# Mutations in a nanobody directed at a bacterial nucleotidyltransferase domain

The target was a bacterial nucleotidyltransferase domain-containing protein.

Target sequence: MLSRQEVIDRLSALKPVLTENYGLMNLGLFGSYARNEQTAGSDIDLLVEIDTPDFNRLAGILIFLEEQFPVKIDLVRKRDTMREKFLTRIEKEIVYV

Starting nanobody (the binder), numbered sequentially along the chain: DVQLVESGGGSVQAGGSLRLSCAASGRYSSNVIFAWFRQAPGKEREFVVAINSKDGSTSYADSVKGRFTISVDNAKDTVYLQMNSLKPEDTAVYYCAAVVYDADIDRFRLYWGLGTQVTVSS

Computed backbone of the complex, before any changes:
């Protein structure tokens, strides 16, 4: 089982590749891994922002990350129309890399 | 949810060919990325190939370029992997995967099949 810090460190190392190859603007860890409450079955929850919304780019990010981690990745795209309650909740825990 | 069922695995001699199929079912949008991954014993799962079911664009791992070809039949909701010039190093469990976009929540999910064994003998 990966630790919170191992996930953060690996995401930080991968961010430049995601920026260059997929147009990543921002990458945040939230959910159980961000809260250090993960179990063996926990997913890695990520909030991403890209410069041009594009399904191939977002899918590419997800596919690339699934190759880098032994744990399932849930990918959420940040957009202006996101629910206020969701954003307020994750802001308390999110770790941007 | 999406269900993926692989078939077509088996044993073959080096230099041979196999064709894998992945039948997709369940509730999903027409804009899906299908992918194949593989995992050899004692190794991490690795990316093999992906295809965008809508526009047909593809991406191949360097280790399989020129030997493997992915295709999709949207009428049958089935993706295929044609594997030619097989090598013992291609021995692995092959997993079908699908990236589905849920527009209602702007969420991307990756779904996995159970895998099909490919064994290449020298």
């Amino acid at each position: 089982m990966l630790s919170r810090q191992e996930v953060i460190d690996r995401l930080s190392a991968l961010k430049p590749v995601l920026t260059e190859n997929y147009g990543l603007m921002n990458l945040g860890l939230f959910g159980s891994y961000a809260r250090n409450e993960q179990t063996a079955g926990s997913d890695i929850d990520l909030l991403v922002e890209i410069d041009t919304p594009d399904f191939n780019r977002l899918a590419g990010i997800l596919i690339f990350l699934e190759e880098q981690f032994p744990v399932k990745i849930d990918l959420v795209r940040k957009r202006d129309t996101m629910r206020e309650k969701f954003l307020t909740r994750i802001e308390k825990e999110i770790v941007y890399v | 949810d999406v269900q993926l069922v692989e078939s077509g695995g088996g044993s073959v001699q080096a230099g041979g060919s196999l064709r894998l199929s992945c039948a997709a079912s369940g509730r999903y949008s027409s804009n899906v990325i299908f992918a194949w991954f593989r995992q050899a014993p004692g190794k991490e799962r690795e990316f093999v190939v992906a295809i965008n079911s809508k526009d047909g664009s593809t991406s191949y791992a360097d280790s399989v370029k020129g030997r493997f070809t992915i295709s999709v039949d949207n009428a049958k909701d089935t993706v295929y992997l044609q594997m030619n010039s097989l090598k013992p190093e291609d021995t692995a469990v092959y997993y079908c995967a699908a990236v589905v976009y849920d527009a209602d929540i702007d969420r991307f999910r990756l779904y996995w099949g159970l895998g099909t064994q490919v064994t290449v003998s020298s």

All structures and binding effects described here were predicted by computation, and none was measured.

Round 1. Variant Y101W+D106N+R107Y was predicted to lower affinity relative to the starting design and was dropped. All three positions lay in the binder's CDR3 loop. Tyr101 had packed on the target's Phe55, while Arg107 had only grazed the target's Leu75 and Val76. Binder Asp106 had paired its backbone with target Arg77 and formed a salt bridge with target Arg79, which neutral asparagine could not reproduce. The variant could not be placed reliably on the target, and the loss could not be assigned to any one mutation.

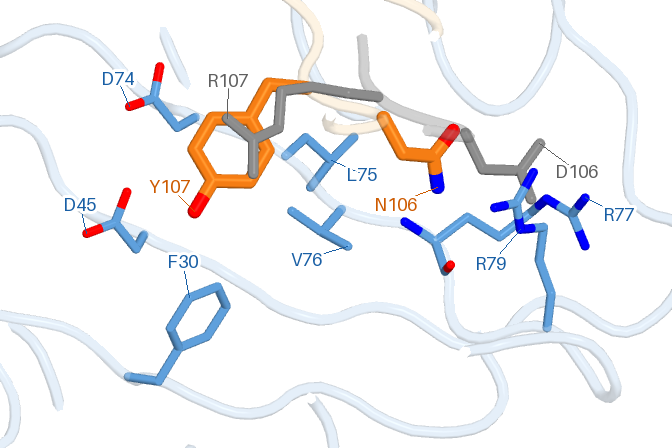
D106N and R107Y near target Phe30, Asp45, Leu75, Val76, Arg77 and Arg79, with old side chains in gray, new ones in orange and target residues in blue. In every panel, a dashed line is a polar contact in that particular model; only those that persist from model to model count as bonds in the text.

Round 2. N31L+V32I+L110K appeared strongly detrimental to predicted binding and was discarded. In the binder's CDR1, Asn31 had rested against target Phe55 and Val32 had brushed it. In CDR3, Leu110 had packed on Leu62 and Glu66 of a target helix. No dependable binding mode emerged. Placing a charge beside Leu62 was a plausible cause, but the CDR1 mutations could also have contributed.

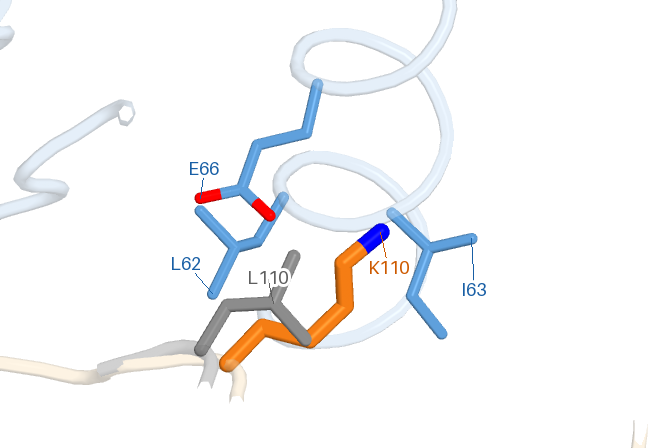
L110K beside target Leu62, Ile63 and Glu66.

Round 3. In terms of modelled binding, N31Y+I33K+D106T made the binder inferior to the starting design, which was retained. The binder's Ile33, in CDR1, had covered target Phe55 and Ala59, a nonpolar surface offering little to a lysine. Threonine removed the charge that had paired binder Asp106 with target Arg79, and tyrosine added bulk at binder position 31. The variant's position on the target was uncertain, and these effects could not be separated.

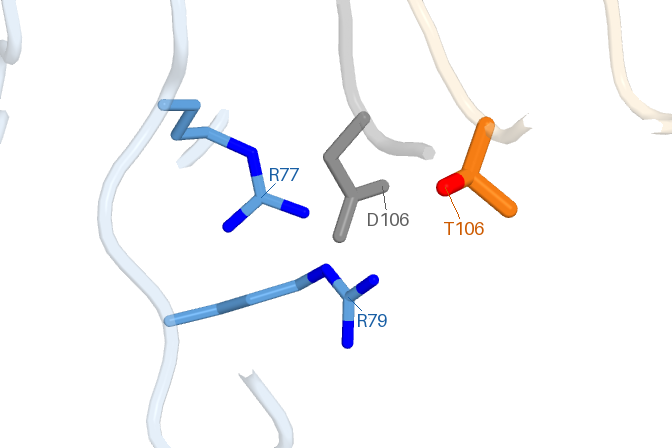
D106T near target Arg77 and Arg79, with the variant laid onto the earlier design's pose.

Round 4. L110K alone was predicted to be affinity-lowering and was not kept. The contacts of binder Leu110 with target Leu62 and Glu66 gave way to an unreliable model of the complex. Lysine might have been expected to pair with the glutamate, but the result suggested that nonpolar packing mattered more here. The decline was smaller than in round 2, implying that the CDR1 mutations had added to that loss.

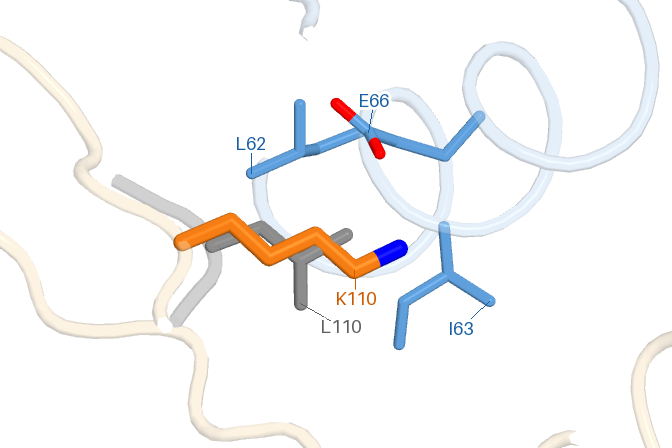
L110K with target Leu62, Ile63 and Glu66.

Round 5. N31G appeared inconsequential for predicted binding, so the starting design remained the best design so far. Without a side chain, binder residue 31 kept only a marginal contact with target Phe55, and binder Phe108 no longer packed on target Leu75. The Asn31 side chain therefore seemed to contribute little.

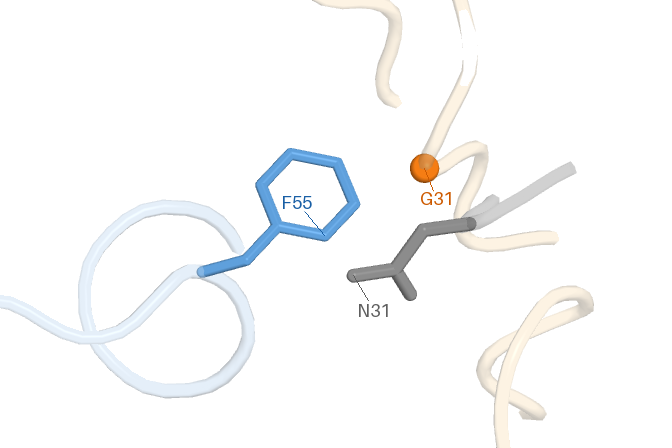
N31G next to target Phe55.

Round 6. D106R+F108W was predicted to make the binder superior to the starting design, and the variant became the best design so far. Like the phenylalanine before it, binder Trp108 packed on target Phe55 and Leu58 and hydrogen-bonded, backbone to backbone, with Leu75 in a target strand, although side-chain packing on Leu75 lapsed. Binder Arg106 gave up the aspartate's links to target Arg77 and Arg79 and merely skimmed target Val76. Nearby, binder Arg107 gained packing on target Phe30, while binder Arg109 lost its packing on target Asp74 but kept the salt bridge. The larger indole may have filled the nonpolar space between helix and strand more fully, but neither mutation was tested alone.

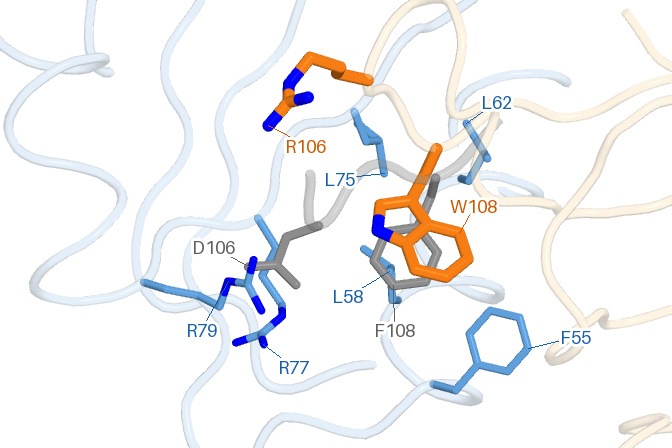
F108W and D106R among target Phe55, Leu58, Leu62, Leu75, Arg77 and Arg79.

Round 7. Variant N31P+V32T+R107N was predicted to lower affinity sharply relative to the best design so far and was rejected. Binder Arg107 had by then been lying against target Phe30, Asp74 and Val76 and forming a salt bridge with target Asp45. Asparagine had neither the reach nor the charge for that role. Proline and threonine also altered the CDR1 segment beside target Phe55, so the absence of a credible complex could have originated in either loop.

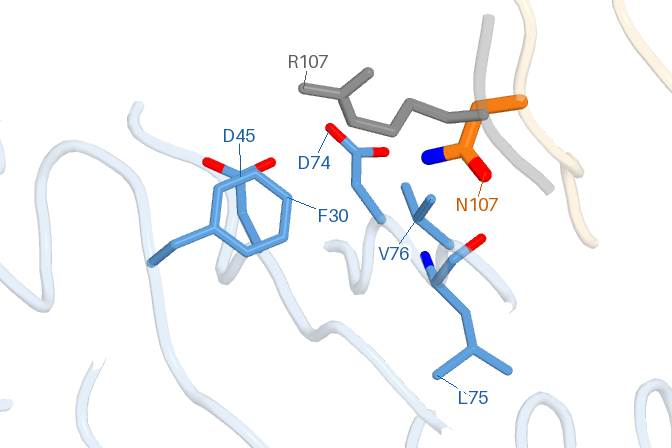
R107N near target Phe30, Asp45, Asp74, Leu75 and Val76.

Round 8. R109K appeared highly detrimental to computed binding and was not adopted. Lysine at this CDR3 position preserved the arginine's salt bridges to target Asp43 and Asp74. The only contact lost was a hydrogen bond from the backbone of binder Leu110 to target Lys72. Arginine's broader guanidinium group may have held the loop better in this design, but the contacts did not account for so large a decline.

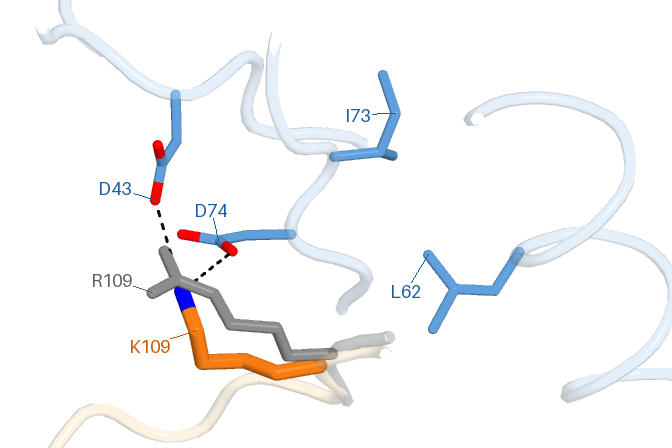
R109K with target Asp43, Leu62, Ile73 and Asp74.

Round 9. As modelled, L110D left the binder far inferior to the best design so far and was discarded. Binder Leu110 had packed on target Leu62, Ile63 and Glu66, and the aspartate variant found no trustworthy placement. A short carboxylate side chain would cover the nonpolar residues poorly and could repel Glu66. Together with round 4, this suggested that the site disfavored charge of either sign.

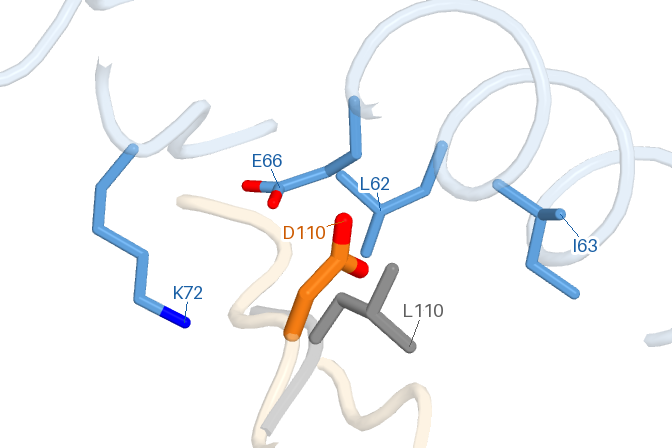
L110D beside target Leu62, Ile63, Glu66 and Lys72, with the variant superposed on the earlier design's pose.

Round 10. Variant N31F+W108F was predicted to be strongly affinity-lowering and was dropped. Binder Phe31 made no lasting contact with the target, and its neighbor Val32 packed on target Phe55 instead. Binder Phe108 retained the tryptophan's contacts with target Phe55 and Leu58 and the backbone pairing with target Leu75. The result was consistent with a preference for the larger ring at position 108, but the accompanying CDR1 mutation prevented a firm attribution.

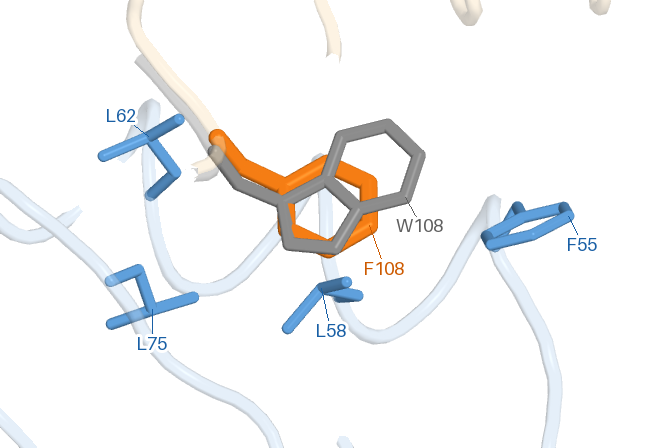
W108F among target Phe55, Leu58, Leu62 and Leu75.

Round 11. V32W appeared to make no difference to predicted binding and was not carried forward. Despite its size, tryptophan at this CDR1 position touched target Phe55 as lightly as valine had. Binder Ile33 gained packing on target Asn56, while the binder's framework residue Phe37 lost packing on target Ile63. Position 32 seemed peripheral enough to tolerate bulk without benefiting from it.

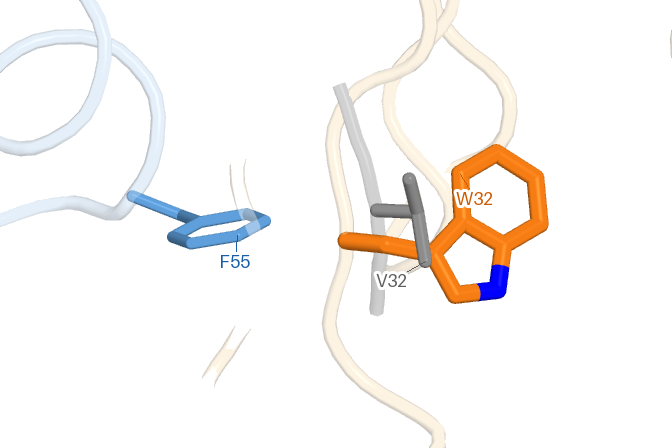
V32W near target Phe55.

Round 12. L110Y was expected to make binding much weaker than in the best design so far and was rejected. Binder Leu110 had fitted against target Leu62, Ile63 and Glu66, whereas the tyrosine variant could not be positioned with confidence. Tyrosine is uncharged, so charge could not explain every loss at this position. Its rigid ring and polar hydroxyl probably suited the helix surface less well than an aliphatic chain did.

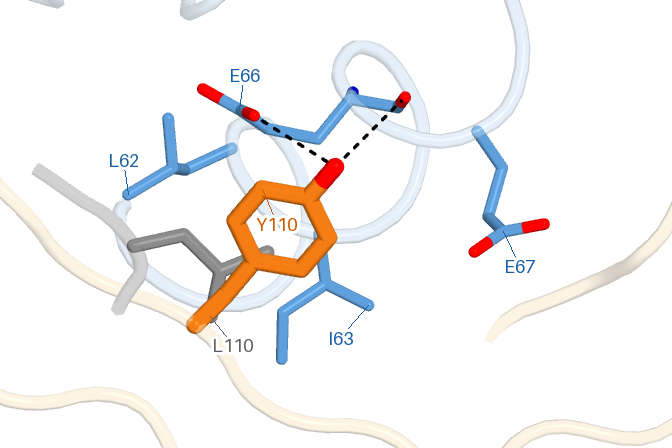
L110Y beside target Leu62, Ile63, Glu66 and Glu67.

Round 13. Variant V99A was predicted to reduce affinity severely and was not kept. The binder's Val99, near the start of CDR3, had packed on Ala59, Leu62 and Ile63 of the target helix. Trimming it to alanine left no convincing binding mode. The missing methyl groups presumably opened a gap in the nonpolar center of the interface.

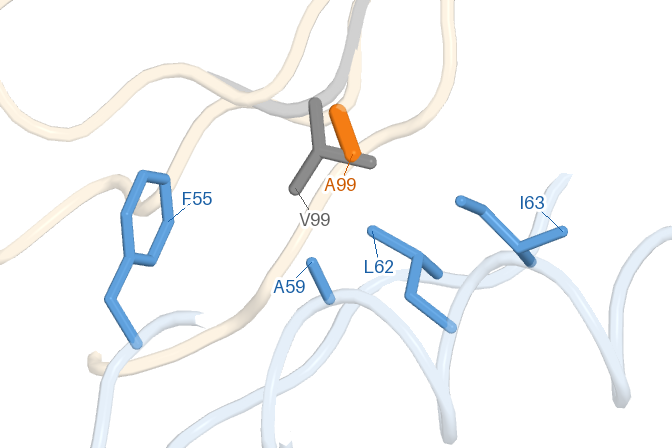
V99A facing target Phe55, Ala59, Leu62 and Ile63, with the variant placed on the earlier design's pose.

Round 14. R106D+R109K appeared neutral for predicted binding, and the round 6 design remained the best design so far. Binder Asp106 recovered its salt bridge with target Arg79. Binder Lys109 paired with target Asp74 but no longer with Asp43, and binder Arg107 lost its contacts with target Phe30 and Asp45. Because R109K alone had been predicted to be very harmful, the aspartate apparently compensated for it, perhaps through the restored salt bridge. The effects of these CDR3 charges thus seemed to depend on one another.

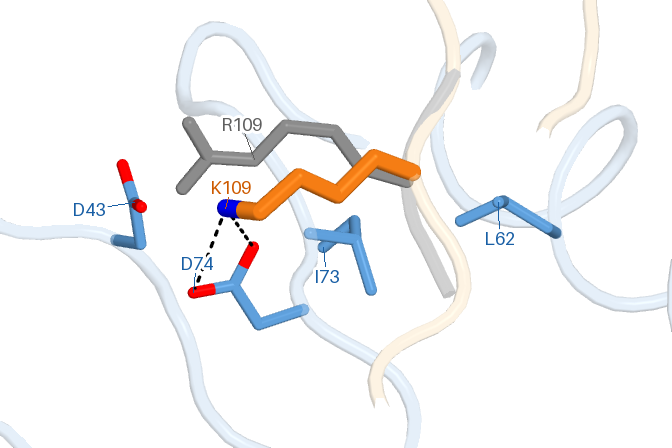
R109K near target Asp43, Leu62, Ile73 and Asp74.

Round 15. In terms of predicted binding, S29G+I33V+L110M made the binder superior to the best design so far, and all three mutations were carried forward. Binder residue 29, in CDR1, made no persistent target contact as either serine or glycine. Binder Val33 kept the isoleucine's packing on target Phe55 and Ala59. Binder Met110 kept the leucine's packing on target Leu62, Ile63 and Glu66 and its backbone hydrogen bond to target Lys72. In the framework, binder Phe47 gained packing on target Ile63. Being nonpolar and flexible, methionine may have conformed to the helix where lysine, aspartate and tyrosine had not, although the gain could not be credited to any single mutation.

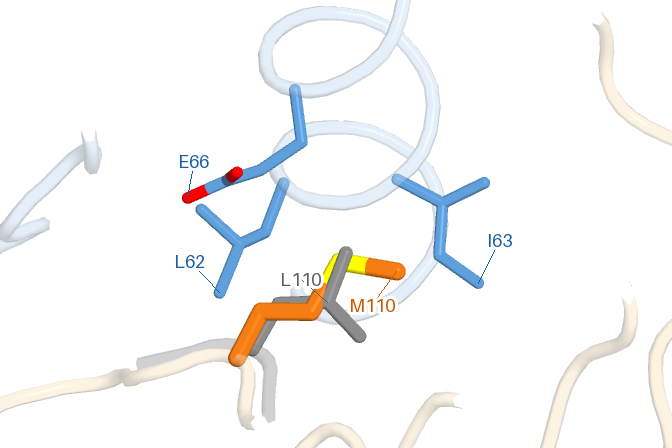
L110M against target Leu62, Ile63 and Glu66.

Round 16. Variant I105T was predicted to enhance affinity and became the best design so far. Neither isoleucine nor threonine at this CDR3 position made sustained contact with the target, so the contacts did not explain the gain. A smaller, more polar side chain may have suited solvent exposure or favored the bound shape of the loop.

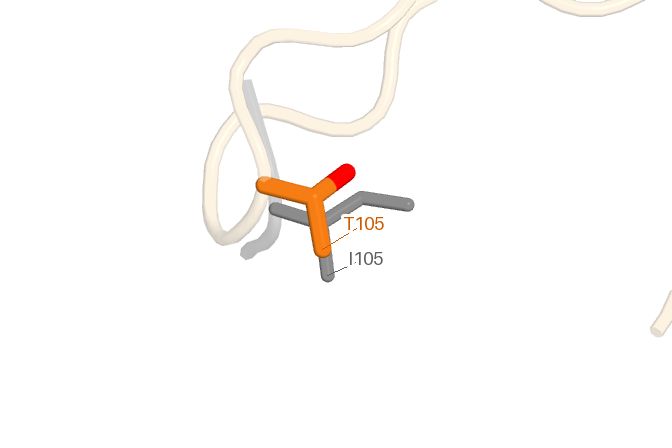
I105T, with no target residue close enough to be drawn.

Round 17. D55R+V99I+R107F appeared strongly detrimental to modelled binding and was discarded. The binder's Asp55, in CDR2, had only brushed target Asn56. Binder Val99 had packed on target Ala59 and Ile63, where isoleucine's extra carbon might have caused crowding. Phenylalanine at binder position 107 could in principle have packed on target Phe30 and Val76, but it could not replace the arginine's salt bridge with target Asp45. No reliable complex was obtained, and the individual effects remained unresolved.

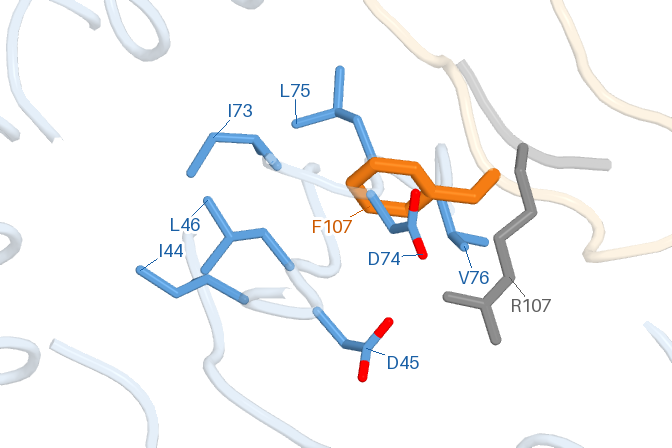
R107F near target Asp45, Asp74, Leu75 and Val76, with the variant laid onto the earlier design's pose.

The best design overall was that of round 16, which carried S29G+I33V+I105T+D106R+F108W+L110M. It was predicted to bind far better than the starting design, and its interface was modelled with confidence.

Final sequence: DVQLVESGGGSVQAGGSLRLSCAASGRYGSNVVFAWFRQAPGKEREFVVAINSKDGSTSYADSVKGRFTISVDNAKDTVYLQMNSLKPEDTAVYYCAAVVYDADTRRWRMYWGLGTQVTVSS

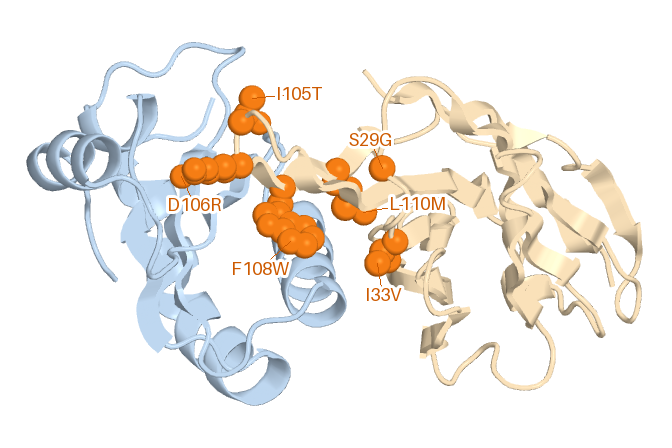
The whole final complex, with the target in pale blue, the binder in pale orange and the side chains that differ from the start as orange spheres.

The predictions favored a binder that covered the target's helix from Phe55 to Glu67 with closely fitting nonpolar side chains. In the final model, binder Val33 lay on target Phe55 and Ala59, Val99 on Ala59 and Ile63, and Met110 on Leu62, Ile63 and Glu66. Binder Trp108 spanned helix and strand, packing on target Phe55, Leu58 and Leu75 and pairing with the Leu75 backbone. Small branched side chains thus suited positions 33 and 99, a large aromatic suited 108, and leucine or methionine suited 110. The binder's framework added packing from Phe37 and hydrogen bonds from Arg45 and Phe47 around target Glu66 and Glu67, while Asn52 and Ser57 in CDR2 hydrogen-bonded to target Asn56.

Along the target's acidic strands, the predictions favored arginine at binder positions 107 and 109, paired with target Asp45 and Asp74 respectively, although every replacement at 107 had come with other mutations. Threonine was preferred to isoleucine at 105 without any direct contact. Arginine at 106 was less clearly required, and it ended near the like-charged target Arg83. The changes to avoid, according to the predictions, were alanine at 99, a charged residue or tyrosine at 110, and lysine at 109 without aspartate at 106. Added bulk at 31 or 32 brought no predicted benefit in any variant tried.